User: The target is carbonic anhydrase, with this sequence: MKKEFLTAINCMDGRVQEPVIQWLQEEYRKEYVDMITEPGPNLILAEGQPKSNVESIKSRVEISVNKHGSDLVAVVGHYDCAGNPAGKEKQLEDIKSAVDKVKDWDLDAEVIGLWVDKEWKVERVEL

The starting binder is this nanobody: QVQLVESGGGLVQAGGSLRLSCAASGIEFPAQWMAWYRQDPGKQRALVARILAEGFRIYDDSVKGRFTISRDNAKNTVHLQMNSLKPEDTAVYYCNAGSGKQDAEYWGQGTQVTVSS

Predicted starting complex, target first:
Amino acid sequence: MKKEFLTAINCMDGRVQEPVIQWLQEEYRKEYVDMITEPGPNLILAEGQPKSNVESIKSRVEISVNKHGSDLVAVVGHYDCAGNPAGKEKQLEDIKSAVDKVKDWDLDAEVIGLWVDKEWKVERVEL
Amino acid sequence: QVQLVESGGGLVQAGGSLRLSCAASGIEFPAQWMAWYRQDPGKQRALVARILAEGFRIYDDSVKGRFTISRDNAKNTVHLQMNSLKPEDTAVYYCNAGSGKQDAEYWGQGTQVTVSS
């Protein structure tokens, strides 16, 4: 079976689904993006709370990596996020902390951070 | 000038209840979110509960089923009903509110909750 999957830990906000999918497909030239959503997942992972949400995210990421063969996990923050109600600088800190936490999950995958700006354009976060 | 004012803290016996309240003044719009955080000595503030303008609620696992967050958008107030209190609920509780669209976030001064055994 071909490795056609990527993984995004993204906000549930409908405005950022297509931008993140398209950016990942174009950047990595793969067909499918498993979308694992929470309200403000960068904050959830950065704070480690609620612990049940963190474990649910982890479980779904493990399915994406281990069952679908995804080799990349993106952690996404975005402009005007109700689940992470901070400005860009704080959200970038949360993305960086969340990426570090995801790397601790011992996945056979690259882990990156993405930011979706106020024009709904995606940029890679420098870690 | 925006101010968040907490009230309702105090001393209570284990198993008891408290209701925390927070009033936001100086905000022209309903806050996009309102939340309660707690702080233990020497630690970062930790989320207890958050409520969005449309009513979606997020709880820390340790308080789920015991605490209820609610808000009144017309008054920009948030409440935390704390039932079945335990000694480990002892902390300073902070009100938090704001809007990411306006790059605005506000914190209250905190209110002490002490639960005796």
């Amino acid at each position: 079976m071909k490795k056609e999957f990527l993984t995004a830990i993204n906000c549930m906000d409908g405005r950022v689904q297509e931008p993140v999918i398209q950016w990942l497909q174009e950047e990595y030239r793969k067909e499918y993006v498993d979308m694992i959503t929470e309200p403000g997942p960068n904050l959830i992972l950065a704070e480690g709370q609620p612990k049940s949400n963190v474990e649910s995210i982890k479980s779904r990421v493990e399915i994406s990596v281990n069952k679908h063969g995804s080799d990349l996990v993106a952690v996404v923050g975005h402009y005007d996020c109700a689940g992470n109600p901070a400005g860009k600088e704080k959200q970038l800190e949360d993305i960086k902390s969340a990426v570090d936490k995801v790397k601790d999950w011992d996945l056979d995958a690259e882990v990156i951070g993405l930011w979706v700006d106020k024009e709904w354009k995606v940029e890679r976060v420098e870690l | 000038q925006v101010q968040l004012v907490e009230s309702g803290g105090g001393l209570v016996q284990a198993g008891g209840s408290l209701r925390l309240s927070c009033a936001a003044s100086g905000i022209e719009f309903p806050a996009q979110w309102m939340a309660w955080y707690r702080q233990d000595p020497g630690k970062q503030r930790a989320l207890v509960a958050r409520i969005l303008a449309e009513g979606f609620r997020i709880y820390d696992d340790s308080v789920k089923g015991r605490f209820t967050i609610s808000r009144d958008n017309a008054k920009n107030t948030v409440h935390l009903q704390m039932n079945s209190l335990k000694p480990e609920d002892t902390a300073v509780y902070y009100c938090n509110a704001g809007s990411g669209k306006q790059d605005a976030e506000y914190w209250g001064q905190g209110t002490q909750v002490t639960v005796s055994s």

Where is the site?

Reply: It spans the target's helix and loop residues from P39 to S52 and from D80 to K90. Numbering is sequential along each chain, not an antibody scheme. All structures and binding effects here are computational predictions, not experimental measurements.

User: The starting binder has no reliable pose, so its CDR3 residues K101 and Q102 have no assignable contacts. What is the expected outcome of K101G+Q102S?

Reply: Probably improved binding, and this becomes the current lead. G101 grazes target P85 and G87, while S102 forms a backbone-to-backbone hydrogen bond with G87. Smaller side chains may let the two loops approach, though neither substitution is tested alone.

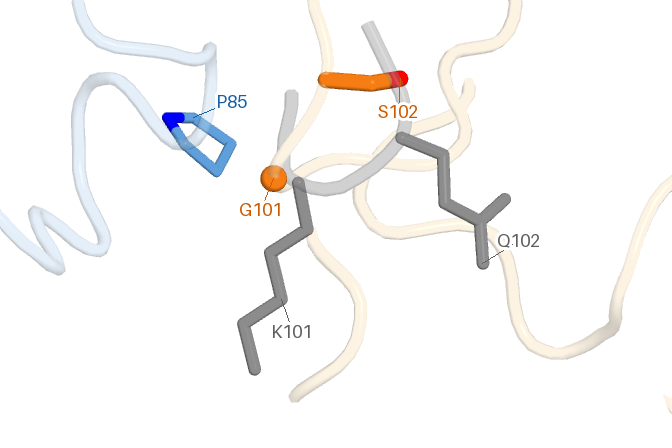
K101G+Q102S near target P85, with the old binder laid onto the new pose, old side chains gray, new ones orange and target residues blue. Only one of the repeated predictions is pictured each time, with dashes for its possible hydrogen bonds; some don't hold up in repeat predictions, and the text doesn't count them.

User: In CDR2, R50 forms a salt bridge with target E47, while L52 and Y59 brush target A82 and P50, respectively. S102 has its backbone bond. Does R50S+L52F+Y59W+S102G weaken or strengthen the grip?

Reply: It is predicted to weaken it greatly, leaving no reliable pose. Serine cannot supply the salt bridge and the larger rings may crowd the interface, but these effects cannot be separated.

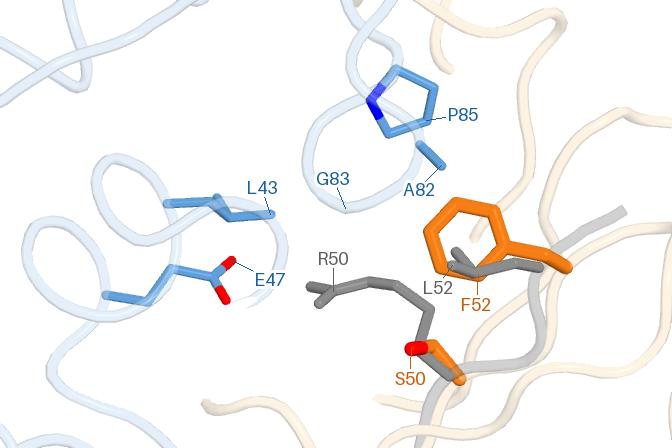
L52F and R50S laid onto the earlier pose, near target L43, E47, A82, G83 and P85.

User: Were the binder to carry only L52H, changing the leucine that brushes target A82, how would it fare?

Reply: Likely far worse than the current lead. This substitution alone is enough to lose a credible pose. A rigid, polar ring probably fits poorly against the small residues of this target loop.

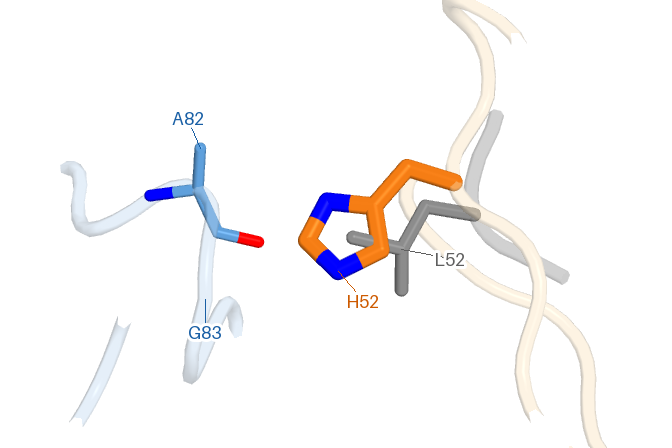
L52H beside target A82 and G83.

User: G100 in CDR3 has no lasting target contact. Might G100K bind more poorly?

Reply: No, it should bind better, and it is carried forward. K100 forms a salt bridge with target D80. The long, positive side chain reaches an acid that glycine cannot, which likely explains the gain.

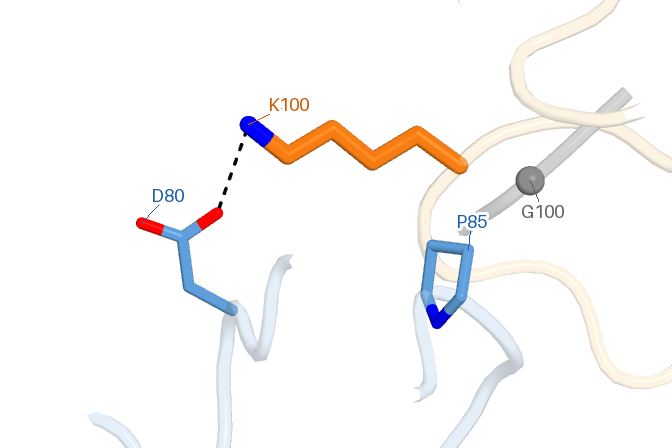
G100K with target D80 and P85.

User: R50 pairs with target E47. D103 in CDR3 rests against target G87 and E89 and hydrogen-bonds to the backbone of K88, E89 and K90. Is R50D+D103N likely to be harmful?

Reply: Yes, likely very harmful, with no dependable pose. D50 would put an acid opposite E47. D103 seems to cap the start of a target helix, where exposed backbone NH groups favor a negative charge that asparagine lacks. Either could be responsible.

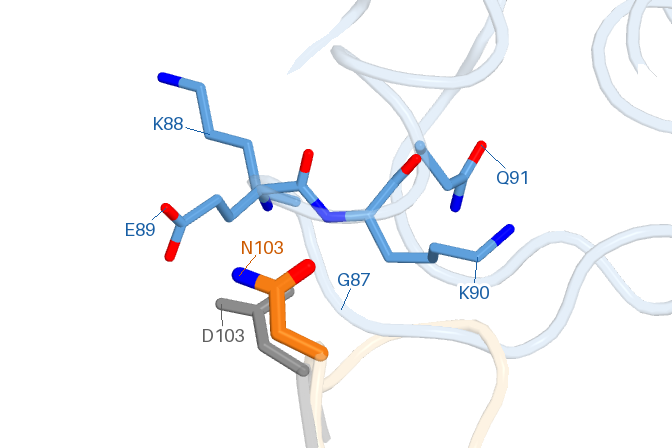
D103N laid onto the earlier pose, near target G87 through Q91.

User: L52 skims target A82 and P85, and E105 in CDR3 skims target K90. G101 and S102 make backbone bonds with target P85 and G87, respectively. Could L52R+G101Y+S102V+E105W give a tighter hold?

Reply: No, a much looser hold is predicted, and the binder finds no convincing placement. Every replacement adds bulk, which plausibly obstructs the close approach to the target loop.

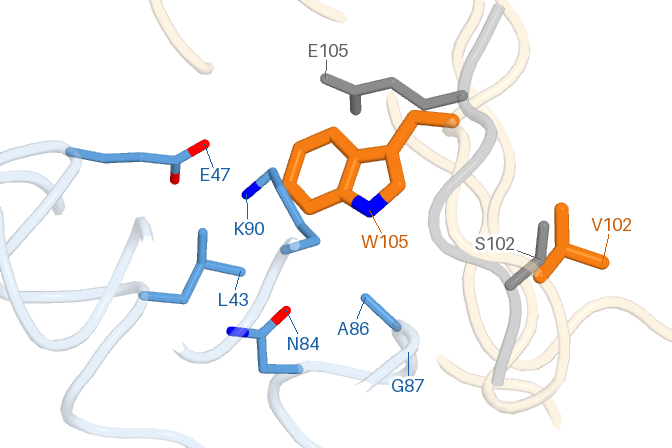
E105W and S102V, with target L43, E47, N84, A86, G87 and K90.

User: E54 in CDR2 makes no steady contact, while D103 holds the target backbone from K88 to K90. What is the expected outcome of E54W+D103H?

Reply: Probably much diminished binding, with no trustworthy pose. Losing the aspartate is the likelier cause, since histidine would poorly mimic its compact hydrogen-bond acceptor, but W54 is not ruled out.

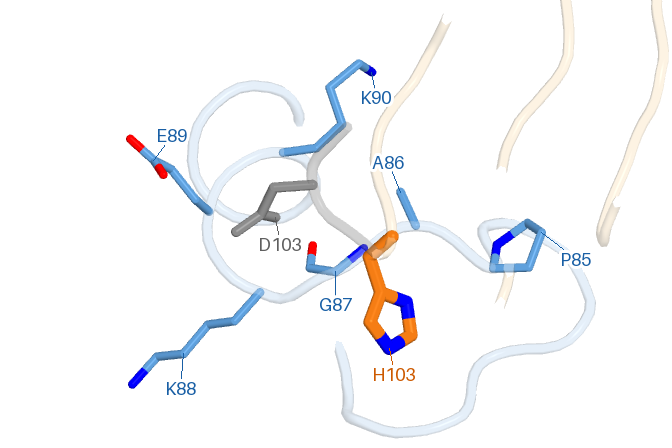
D103H laid onto the earlier pose, near target P85 through K90.

User: I58 in CDR2 lies against target P50, and S102 bonds to target G87. Does I58W+S102L weaken or strengthen the grip?

Reply: The prediction is a far weaker grip and no settled pose. Both positions already touch the target, so larger side chains may not fit.

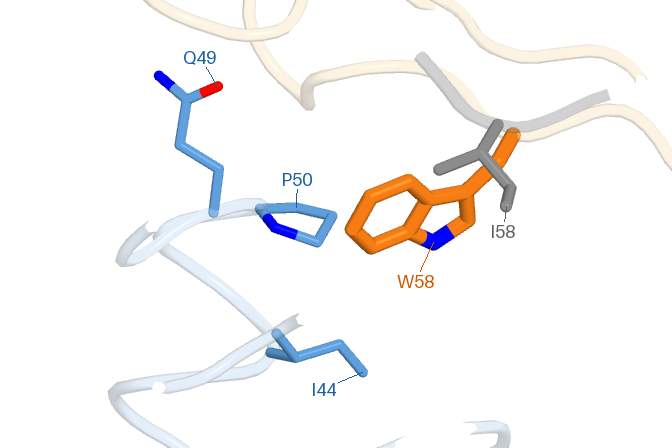
I58W near target I44, Q49 and P50.

User: With R50 bridging to target E47 and D103 bonded to the target backbone, how would R50K+D103Y fare?

Reply: Likely far worse than the current lead, again without a credible pose. Lysine keeps the charge but lacks arginine's reach and geometry, and tyrosine replaces a small acid with a large ring. The pair cannot show whether lysine alone is tolerated.

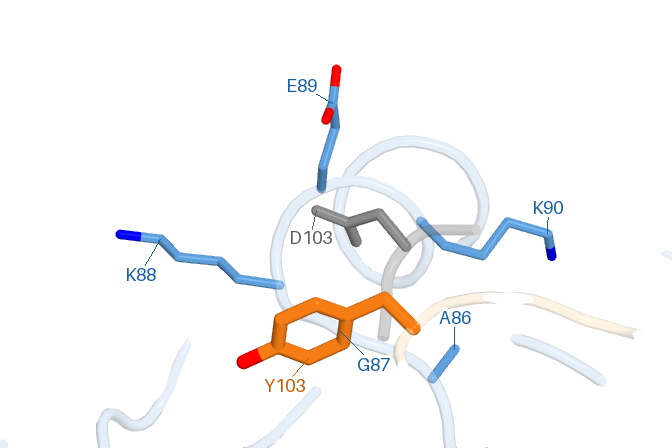
D103Y beside target A86 through K90.

User: L52 only grazes target A82 and P85, and G98 in CDR3 has no stable contact. Might L52I+G98L bind more poorly?

Reply: No, it should bind better, and it becomes the current lead. I52 nestles against target G83 and P85, and L98 against P85 and A86. Binder Q32 gains a hydrogen bond to the P85 backbone, while W33 and F56 meet target L43 and P39, respectively. The K100 salt bridge and the G101 and S102 backbone bonds drop out, so the added nonpolar contact apparently outweighs them.

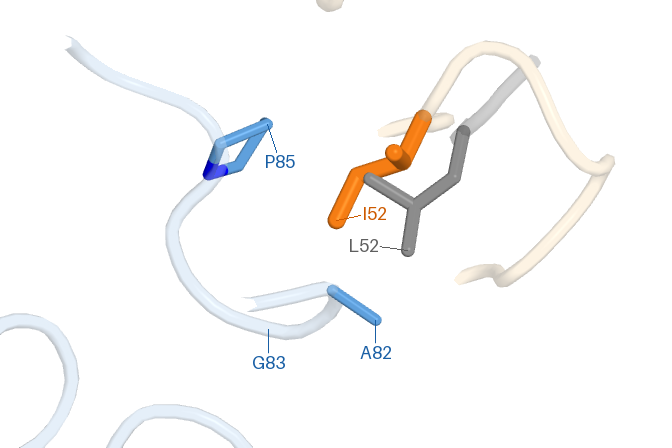
L52I with target A82, G83 and P85.

User: R50 still pairs with target E47, and Y59 lightly touches target P50. Is R50D+Y59K likely to be harmful?

Reply: Yes, likely very harmful, and no reliable pose remains. Repulsion between D50 and E47 is the natural suspect, although Y59K may contribute.

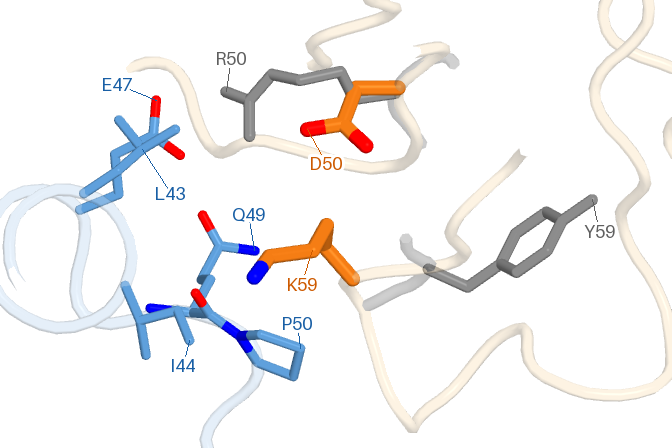
R50D+Y59K laid onto the earlier pose, near target L43, I44, E47, Q49 and P50.

User: P30 in CDR1 and G55 in CDR2 make no lasting contact. Q32 in CDR1 touches target P85 and bonds to its backbone, and E105 rests on target K90. Could P30R+Q32E+G55T+E105V give a tighter hold?

Reply: Yes, a tighter hold is predicted, and all are kept. R30 and T55 still lack steady contacts. E32 stays against P85 without the hydrogen bond, and V105 stays against K90. L98 now reaches K90 too, and the K100 salt bridge and G101 backbone bond return. CDR3 may be better seated, but no single substitution can be credited.

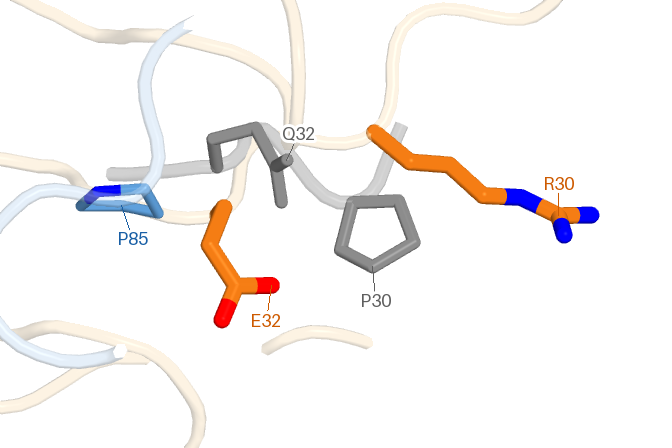
Q32E and P30R, with target P85.

User: I52 sits against target G83 and P85, and G101 bonds to the P85 backbone. What is the expected outcome of I52V+G101D?

Reply: Probably much diminished binding. V52 keeps P85 but loses G83, and D101 has no steady contact. L98 leaves target K90, and D103 comes near the like-charged target E89. Valine may be too short, and replacing glycine may distort CDR3.

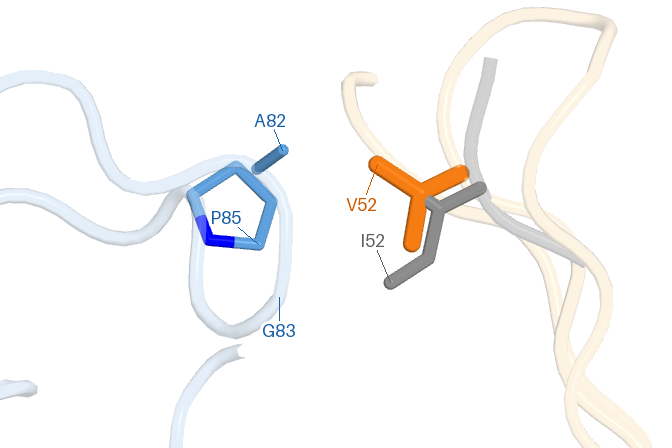
I52V beside target A82, G83 and P85.

User: S99 in CDR3 just brushes target P85. Does S99F weaken or strengthen the grip?

Reply: Neither, the predicted grip is essentially unchanged, so the current lead stays. F99 also just brushes P85, and W33 loses a contact with target K90. The ring seems to find little surface to cover.

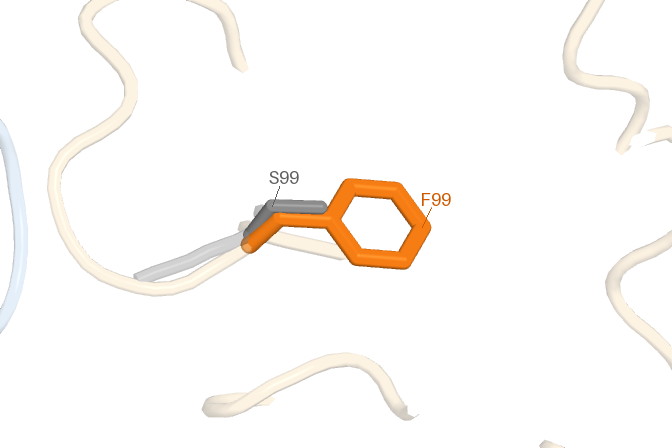
S99F, with no target residue close enough to be drawn.

User: I58 rests on target P50, and S102 again has its backbone bond to target G87. How would I58T+S102T fare?

Reply: Likely worse than the current lead. Both contacts persist, and F56 even gains one with target G83, so the contacts do not explain the decline.

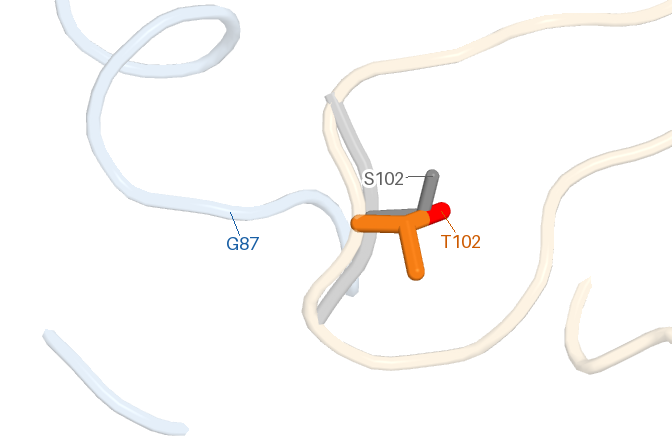
S102T beside target G87.

User: Y59 grazes target P50, L98 covers target P85, A86 and K90, and G101 and S102 make their backbone bonds. Might Y59L+L98V+G101Y+S102Q bind more poorly?

Reply: Yes, far poorer binding is expected. L59 still grazes P50, but V98 keeps only A86, and Y101 and Q102 have no stable contacts. D103 loses its hydrogen bonds to target E89 and K90 and no longer rests on E89. Shortening position 98 while enlarging 101 and 102 probably unseats CDR3.

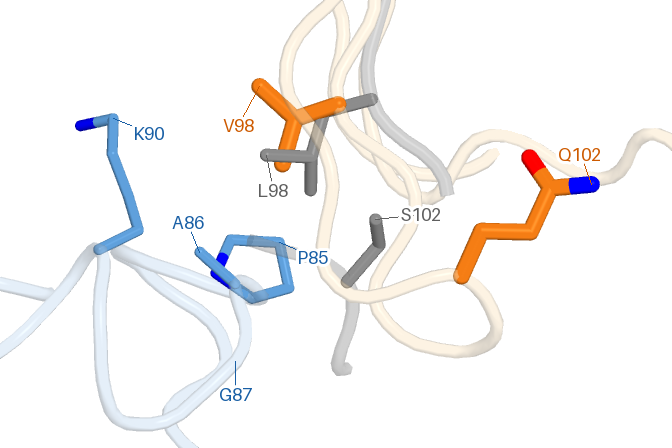
L98V and S102Q near target P85, A86, G87 and K90.

User: W33 in CDR1 contacts target L43, P85 and K90. Y59 grazes target P50, K100 pairs with target D80, and S102 bonds to target G87. Is W33V+Y59A+K100N+S102F likely to be harmful?

Reply: Yes, likely very harmful. V33 touches only G83 and P85, and A59 still grazes P50. N100 touches P85 and trades the salt bridge for a hydrogen bond to D80, while F102 merely skims G87. Binder L47, I52 and K64 gain contacts with target P50, P39 and S52, respectively, but I52 loses P85 and L98 loses A86 and K90. The binder appears to shift away from its better fit.

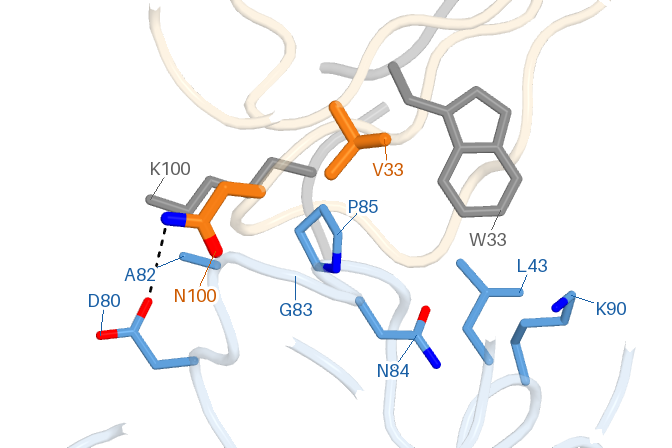
W33V and K100N, with target L43, D80, A82 through P85, and K90.

User: Which design is best overall, and what does this target want?

Reply: The best carries P30R+Q32E+L52I+G55T+G98L+G100K+K101G+Q102S+E105V. It has a confidently modelled interface and is predicted to bind far better than the start. Its sequence is: QVQLVESGGGLVQAGGSLRLSCAASGIEFRAEWMAWYRQDPGKQRALVARIIAETFRIYDDSVKGRFTISRDNAKNTVHLQMNSLKPEDTAVYYCNALSKGSDAVYWGQGTQVTVSS

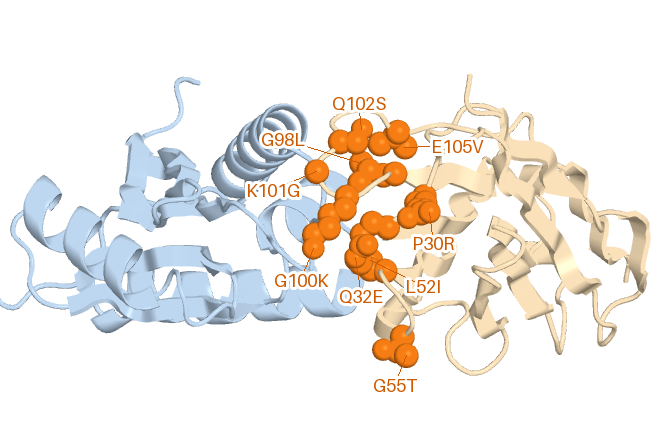
The final complex, with the target pale blue, the binder pale orange and side chains that differ from the start as orange spheres.

The predictions favor nonpolar cover around target P85 and the neighboring surface, supplied by binder W33, I52 and L98. Binder F56, I58 and V105 extend that cover to target P39, P50 and K90, respectively. In the framework, Y37 hydrogen-bonds to target E47, L47 and D60 to Q49, and D61 to S52, though no step changes these residues.

They also favor positive side chains facing the target's acids, with R50 at E47 and K100 at D80. Small residues, G101 and S102, suit backbone pairing with target P85 and G87, and an aspartate at 103 suits the target backbone from G87 to K90.

The models argue against histidine at 52 and show no gain from a ring at 99. Less certainly, because these changes come in combinations, they argue against replacing R50 or D103, enlarging 101 or 102, and shortening the side chains at 33, 52 or 98.